The target was the putative sterol carrier protein from Pseudogracilibacillus.

Target sequence: MDIDRMPLNEIWQEIDRKANEQPILLKDMNATYSFTITGNDEGTYGLTFSDGIATVIDGGINDADCSLTMSVDNFRKLLQGNLNSATAFMTGRLKVKGNIGLALKLENLLKKYSL

Starting binder sequence: GLTLAEAKTALAQTKENLKNTKAFLKFVLDEMALKAGKVPKKGEPVEVNPNIIYDLTDFDTATLAKDKKLARAAKKMNKKRIKELKALVKHHNN

Predicted structure:
Amino acid sequence: MDIDRMPLNEIWQEIDRKANEQPILLKDMNATYSFTITGNDEGTYGLTFSDGIATVIDGGINDADCSLTMSVDNFRKLLQGNLNSATAFMTGRLKVKGNIGLALKLENLLKKYSL
Amino acid sequence: GLTLAEAKTALAQTKENLKNTKAFLKFVLDEMALKAGKVPKKGEPVEVNPNIIYDLTDFDTATLAKDKKLARAAKKMNKKRIKELKALVKHHNN
Repeated sequence: MDIDRMPLNEIWQEIDRKANEQPILLKDMNATYSFTITGNDEGTYGLTFSDGIATVIDGGINDADCSLTMSVDNFRKLLQGNLNSATAFMTGRLKVKGNIGLALKLENLLKKYSL
Repeated sequence: GLTLAEAKTALAQTKENLKNTKAFLKFVLDEMALKAGKVPKKGEPVEVNPNIIYDLTDFDTATLAKDKKLARAAKKMNKKRIKELKALVKHHNN
């Protein structure tokens, strides 16, 4: 799968499909995320984790536990396991509203998938 | 040479980076104290959404130590850069 060339809406369809292929990886995740993606391909998306199920919500989630803002290029790097969230947060490439620990937990989860 | 406008923009961005670095360092120190069975230091309370159920013990000790060192270095570098940019802005205004 070539995430570097996929349109953002197709990436989110793939997230919805792949995230639920291994529900055991999700059993410790209970949180809501909102993503504001900027740049050449932009959009707002929600991602909820509850009871081993991941759900993608087009348009985002108001008052999510963790609201993330990043460029589409950095979003692709995050999904590929190639973005260090700590460094990105400290340098402003990743803006976080809410608990930074949830952003780090998401990064750890994504490293377990082959995206 | 930075222009005045470029220096002001860099200064604002570096101040935001320092703010984010301090917040991250606070998070790391609180996680390390929690794993050691200590309470966070008073005066800098951890902002935790009480409606969130998550397991923070997923962050191992070696990773936290590395992140602390990184955050401390970034904090020092950002403070130095802020001093430099403030001086540059003052020079342009004179």

All structures and all changes in binding described here came from computation, not from measurement.

## Trial 1: N17V

N17V was predicted to be deleterious relative to the starting design. In the binder's first helix, both asparagine and valine rested against target T91, so the contacts did not explain the loss. The starting design remained the running best.

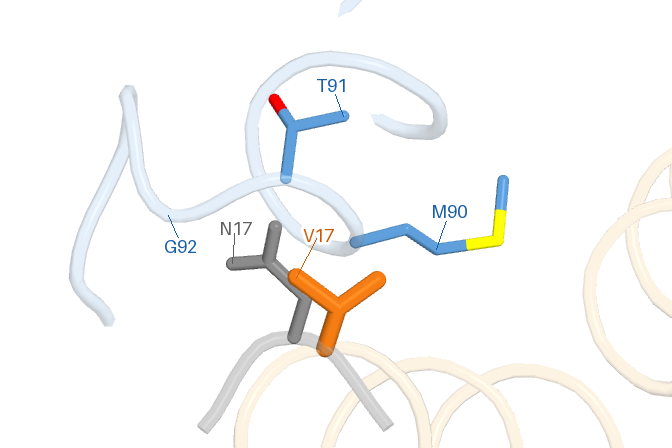
Binder mutation N17V, with the old side chain in gray, the new one in orange and target M90, T91 and G92 in blue. Dashes in these pictures mark polar contacts in a single prediction; the description keeps to bonds found in a majority of the models.

## Trial 2: D55Q+A71W

D55Q+A71W was predicted to be strongly deleterious. Binder loop residue D55 had only grazed target K105, as had A71, in the second helix, at target M90. The variant could not be placed reliably on the target. Tryptophan may have been too bulky for the alanine's space, although the two mutations were not separated.

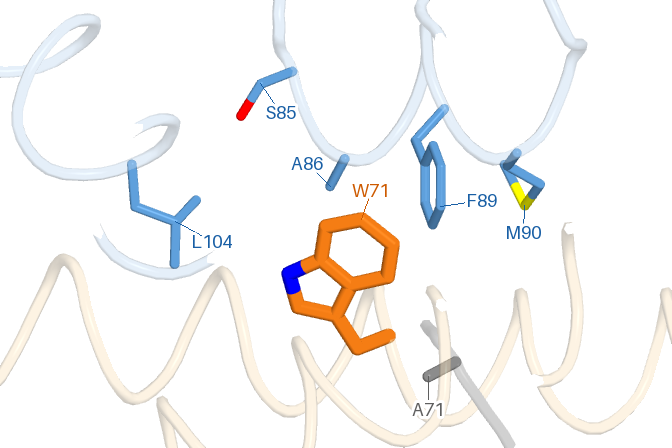
Binder mutation A71W with target S85, A86, F89, M90 and L104.

## Trial 3: K42E

The predicted effect of K42E was neutral, and it was not retained. Neither side chain at this binder loop position made lasting contact with the target. Although the modelled binder moved, the position's distance from the interface probably made the charge reversal tolerable.

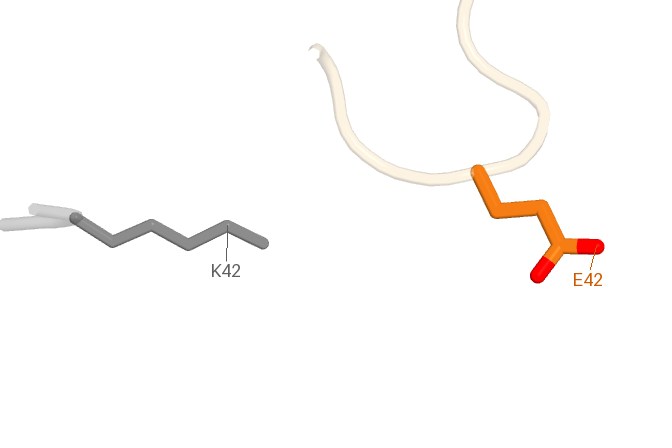
Binder mutation K42E, with the old binder superimposed on the new pose and no target residue near enough to show.

## Trial 4: N20S

N20S was predicted to be neutral and was not kept. In the first helix, binder N20 had hydrogen-bonded to the backbone of target F89 and lain against F89 and M90. Serine preserved only the packing with F89, while binder D55 came near the like-charged target D28. The hydrogen bond therefore appeared dispensable.

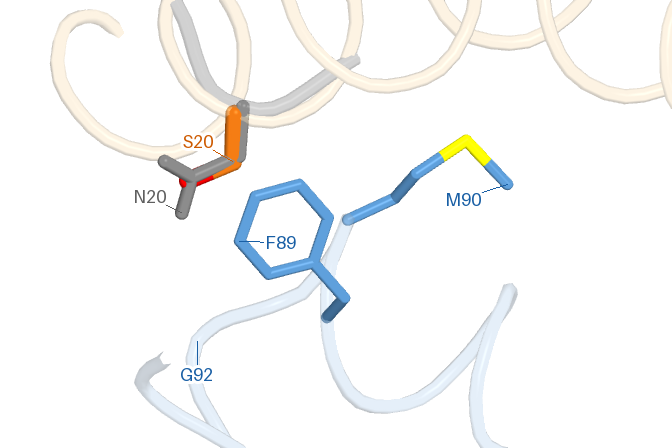
Binder mutation N20S beside target F89, M90 and G92.

## Trial 5: N17P+I52L

For N17P+I52L, the prediction was strongly deleterious. Binder N17 had contacted target T91, and binder loop residue I52 had contacted target D65 and L102, but the variant yielded no dependable complex. Proline lacks a backbone amide hydrogen and may have disrupted the first helix, though the altered branching at position 52 could also have contributed.

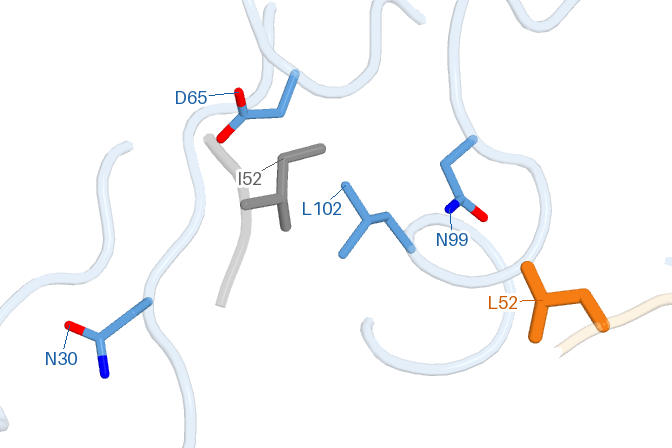
Binder mutation I52L, overlaid on the earlier pose, with target N30, D65, N99 and L102.

## Trial 6: N20Q

N20Q was predicted to be strongly deleterious. Where binder N20 had met target F89 and M90, glutamine offered the same amide on a longer side chain, and the binder's placement became uncertain. Because serine had been tolerated, the added length was a likelier cause than loss of the hydrogen bond to the target backbone.

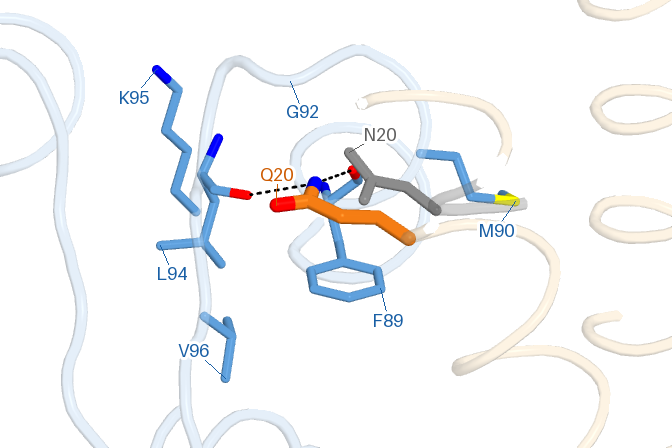
Binder mutation N20Q among target F89, M90, G92 and V96.

## Trial 7: N20E+I52L

Together, N20E+I52L had a strongly deleterious predicted effect. No trustworthy arrangement replaced the contacts of binder N20 with target F89 and M90, or of binder I52 with target D65 and L102. Glutamate shares glutamine's length and adds a charge poorly suited to nearby backbone carbonyls. That may have sufficed, but I52L was not tested alone.

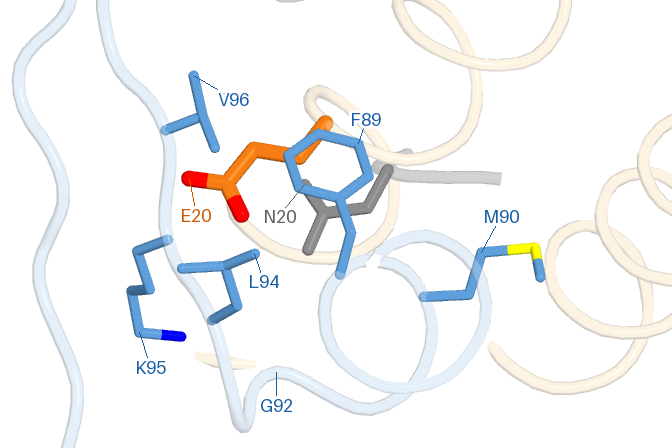
Binder mutation N20E with target F89, M90, G92 and V96.

## Trial 8: A71F

A71F was predicted to be highly deleterious. Binder A71 had made only marginal contact with target M90, and phenylalanine left the complex poorly defined. Taken with the earlier tryptophan variant, this suggested that this part of the second helix had no room for an aromatic ring, despite the hydrophobic surface opposite.

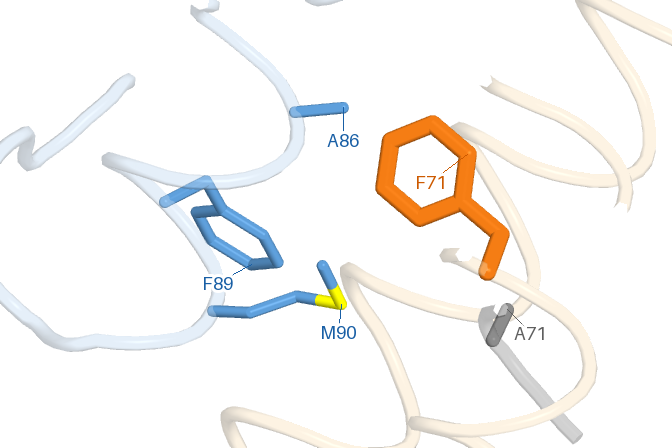
Binder mutation A71F facing target A86, F89 and M90.

## Trial 9: F24L+F27K

F24L+F27K was strongly deleterious in the prediction. From the first helix, binder F24 had covered target A86, F89 and M90, while binder F27 had covered target I100, G101 and L104. The variant had no reliable binding mode. Shrinking one side chain and charging the other plausibly spoiled the match to this nonpolar surface, though their individual shares were unknown.

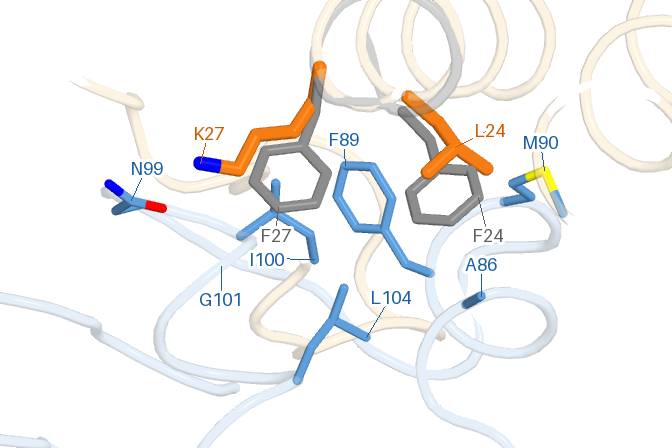
Binder mutations F24L+F27K, overlaid on the earlier pose, with target A86, F89, M90, I100, G101 and L104.

## Trial 10: F59N

F59N was predicted to be neutral and was not carried forward. The binder loop's phenylalanine had lain against target G101 and L104, whereas asparagine made no persistent contact. Binder F24 gained a contact with target I100, which may have offset the loss.

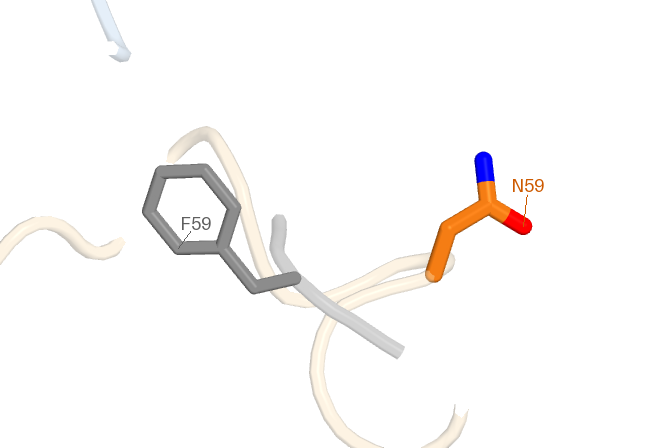
Binder mutation F59N, with the old binder superimposed on the new pose and no target residue within drawing range.

## Trial 11: F24R+A74Y

The prediction for F24R+A74Y was strongly deleterious. Binder F24 had sat against target A86, F89 and M90, and A74, in the binder's second helix, had just reached M90. The variant could not be positioned with confidence. A charge on the hydrophobic patch, crowding by tyrosine, or both could have been responsible.

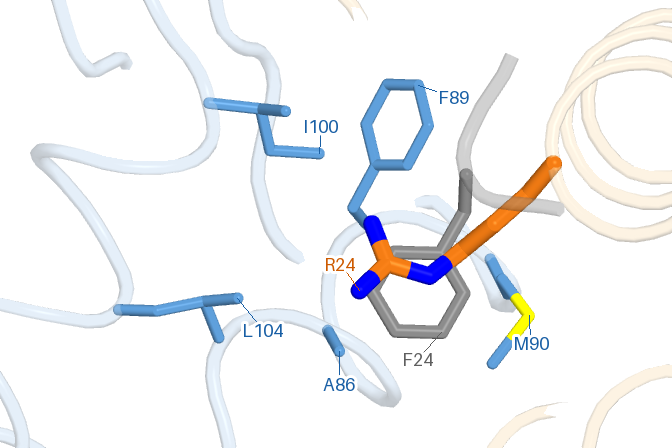
Binder mutation F24R with target A86, F89, M90, I100 and L104.

## Trial 12: L70A

L70A had a neutral predicted effect, leaving the starting design as the running best. Shortening this second-helix side chain removed its contact with target M90, and the salt bridge between binder D58 and target K105 also disappeared. Neither interaction seemed essential in this design.

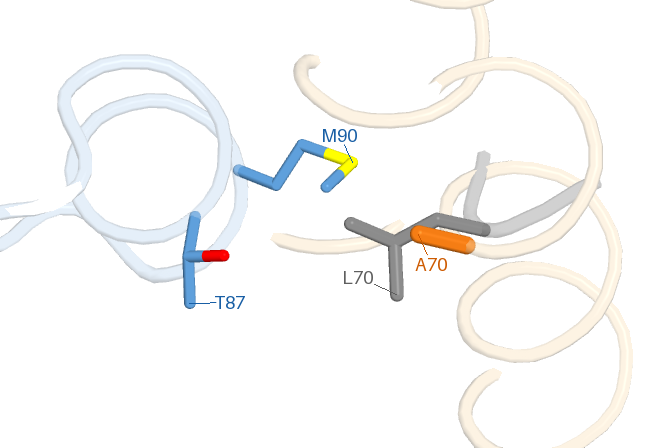
Binder mutation L70A near target T87 and M90.

## Trial 13: N49V+A74L

N49V+A74L was predicted to be beneficial, and the variant became the running best. Binder L74 packed against target M90, which alanine had only brushed. In the binder loop, N49 had skimmed target D65, whereas valine made no sustained contact. The binder also repositioned, losing the contacts of its N20 with target M90 and its A23 with target F89, along with the salt bridge from its D58 to target K105.

Leucine's longer nonpolar reach toward the methionine offered a plausible explanation, but neither mutation was tested separately.

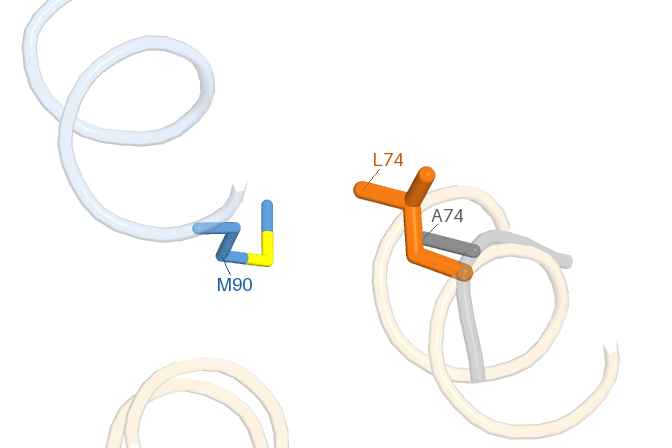
Binder mutation A74L beside target M90.

## Trial 14: T21D

Added to the new running best, T21D was predicted to be strongly deleterious. Binder T21, in the first helix, had contacted target M90, and no credible complex emerged with aspartate. Burying a carboxylate against methionine would probably strip away its water without supplying a polar partner.

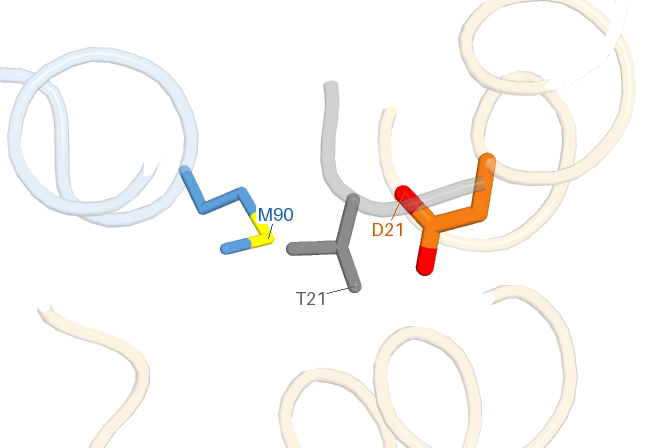
Binder mutation T21D, overlaid on the earlier pose, with target M90.

## Trial 15: Q13M+F27Y

Q13M+F27Y was predicted to be highly deleterious. In the first helix, methionine lost the faint contact of binder Q13 with target G92, while tyrosine kept those of binder F27 with target I100, G101 and L104. The binder shifted, bringing its Y54 against target L102 and K105. These contacts did not readily explain so large a loss, although the added hydroxyl may have been ill suited to a nonpolar site.

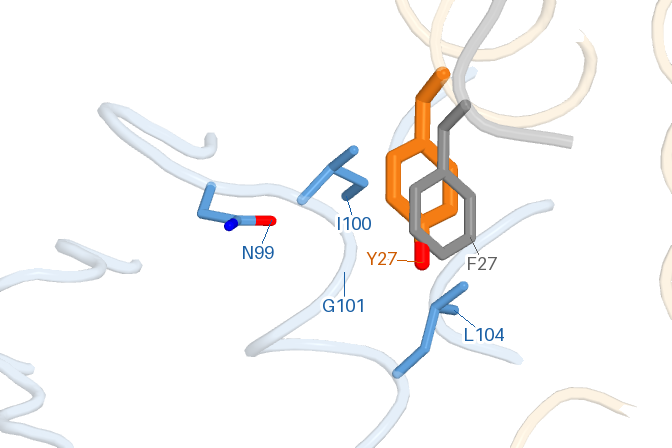
Binder mutation F27Y with target N99, I100, G101 and L104.

## Trial 16: F27I

F27I had a deleterious predicted effect. Isoleucine did not maintain the ring's contacts with target I100, G101 and L104, perhaps because of its shorter reach. In the altered pose, binder N51 formed a backbone hydrogen bond with target G98, and binder I52 met target F89 and I100. These gains evidently fell short, as target F89 also lost its hydrogen bond from binder N20 and its packing with binder F24.

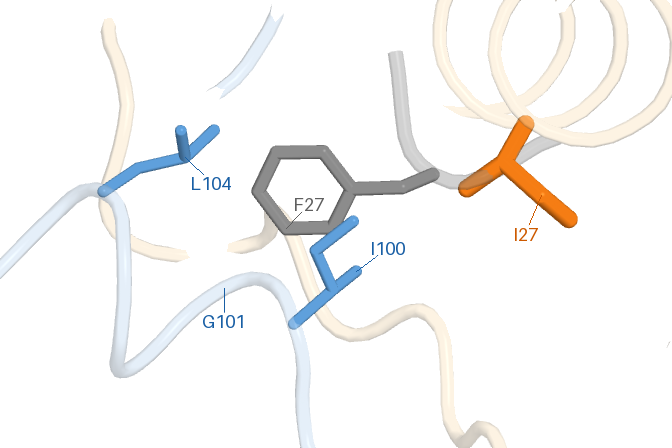
Binder mutation F27I with target I100, G101 and L104.

## Trial 17: D67F

D67F was predicted to be strongly beneficial and joined N49V+A74L in the running best. The aspartate in the second helix had made no stable contact, whereas phenylalanine lay against target A86 and L104. Replacing a charge with a large nonpolar ring probably extended coverage of the hydrophobic patch.

The binder also settled differently. Its N17 gained hydrogen bonds to the backbone of target T91 and G92, and its N51 backbone paired with that of target G98. Binder N20 lost its hydrogen bond to target F89, binder F24 left that same residue, and binder F27 left target I100. The benefit may thus have reflected the rearrangement as well as the ring's own packing.

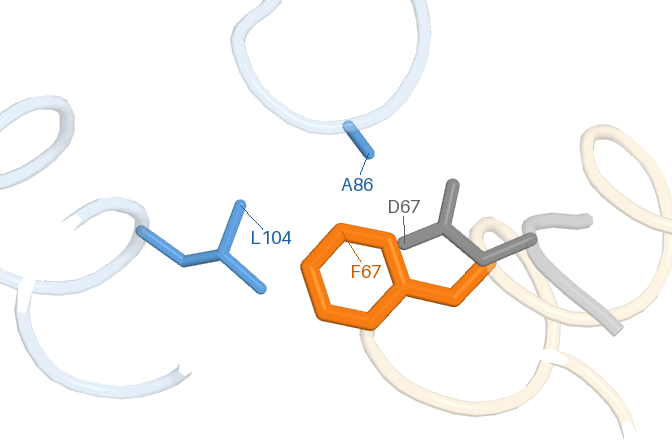
Binder mutation D67F with target A86 and L104.

## Trial 18: N20D+I52V

N20D+I52V was predicted to be strongly deleterious. In the running best, binder N20 had touched target F89, and binder I52 had touched target F89 and I100. The variant's placement was unresolved. Aspartate is about the size of asparagine, so length was an unlikely cause. Its charge beside the target's aromatic ring, reduced packing by the smaller valine, or both may have been to blame.

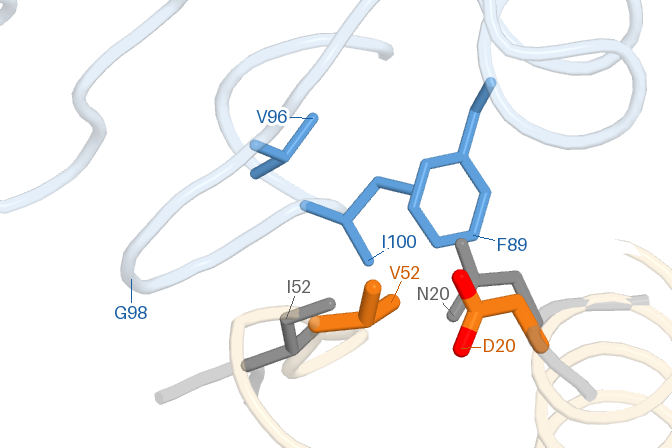
Binder mutations N20D+I52V, overlaid on the earlier pose, with target F89, V96, G98 and I100.

## Trial 19: F59S+L74Q

F59S+L74Q gave a strongly deleterious prediction. Serine lost the contact of binder F59 with target L104, and glutamine at binder position 74 retained target M90 but lost T87. As the binder moved, its N17 and N51 lost their hydrogen bonds to the target backbone. Its N20 regained the bond to target F89, and its F24 met target F89 and I100.

Both mutations made hydrophobic contact residues polar. The earlier tolerance of F59N pointed tentatively toward L74Q, but that result came from a different sequence and pose.

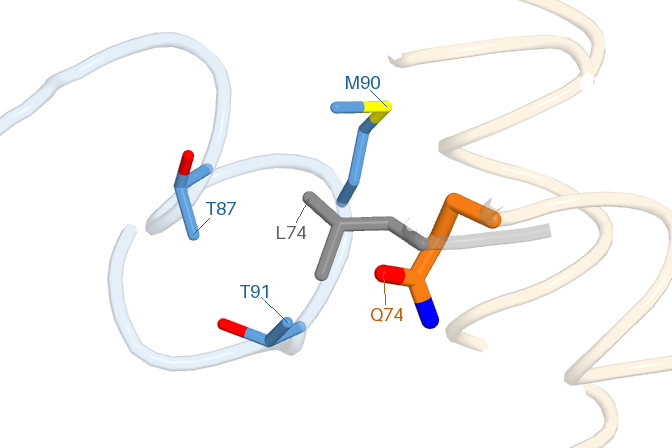
Binder mutation L74Q beside target T87, M90 and T91.

## Final design and target preferences

The best design overall carried N49V+D67F+A74L. It had a confidently modelled interface and was predicted to bind far better than the starting design.

Final binder sequence: GLTLAEAKTALAQTKENLKNTKAFLKFVLDEMALKAGKVPKKGEPVEVVPNIIYDLTDFDTATLAKFKKLARALKKMNKKRIKELKALVKHHNN

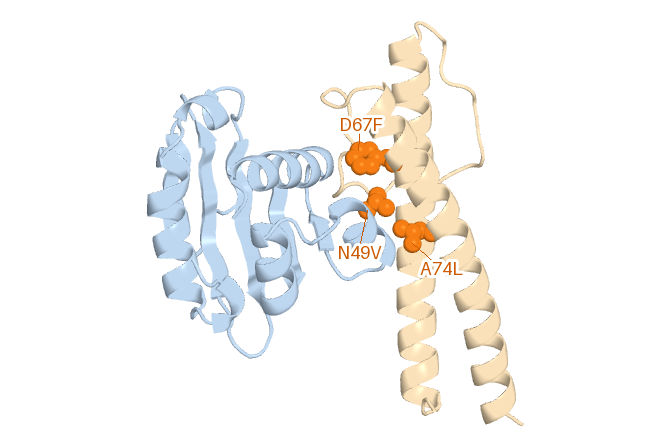
The final complex, with the target in pale blue, the binder in pale orange and the side chains changed by N49V+D67F+A74L as orange spheres.

The predictions favored nonpolar coverage of target A86, F89, M90, I100 and L104. Binder T21, F24, L70, A71 and L74 surrounded target M90. Binder F24 and F67 spanned target A86 and L104, while binder I52 and Y54 covered target F89 and I100. The clearest support was for phenylalanine at binder position 67, with leucine at 74 favored in combination with N49V.

Hydrogen bonds mainly engaged the target backbone: binder N17 with target T91 and G92, binder N78 with target M90, and the binder backbone at N51 and I53 with target G98, the latter also with target I100. Binder F59, L70 and the salt bridge from D58 to target K105 were part of the final interface but had appeared dispensable in the starting design.

On the binder, the predictions favored keeping asparagine at 17, a short uncharged residue at 20, threonine at 21, alanine at 71 and phenylalanine at 27, although that ring was tested only before D67F and no longer made steady contact in the final design. Support for keeping F24 and I52 came only from paired mutations. The changes to avoid, by these predictions, were longer side chains at 20, aromatic bulk at 71, and charged residues facing the target's hydrophobic patch.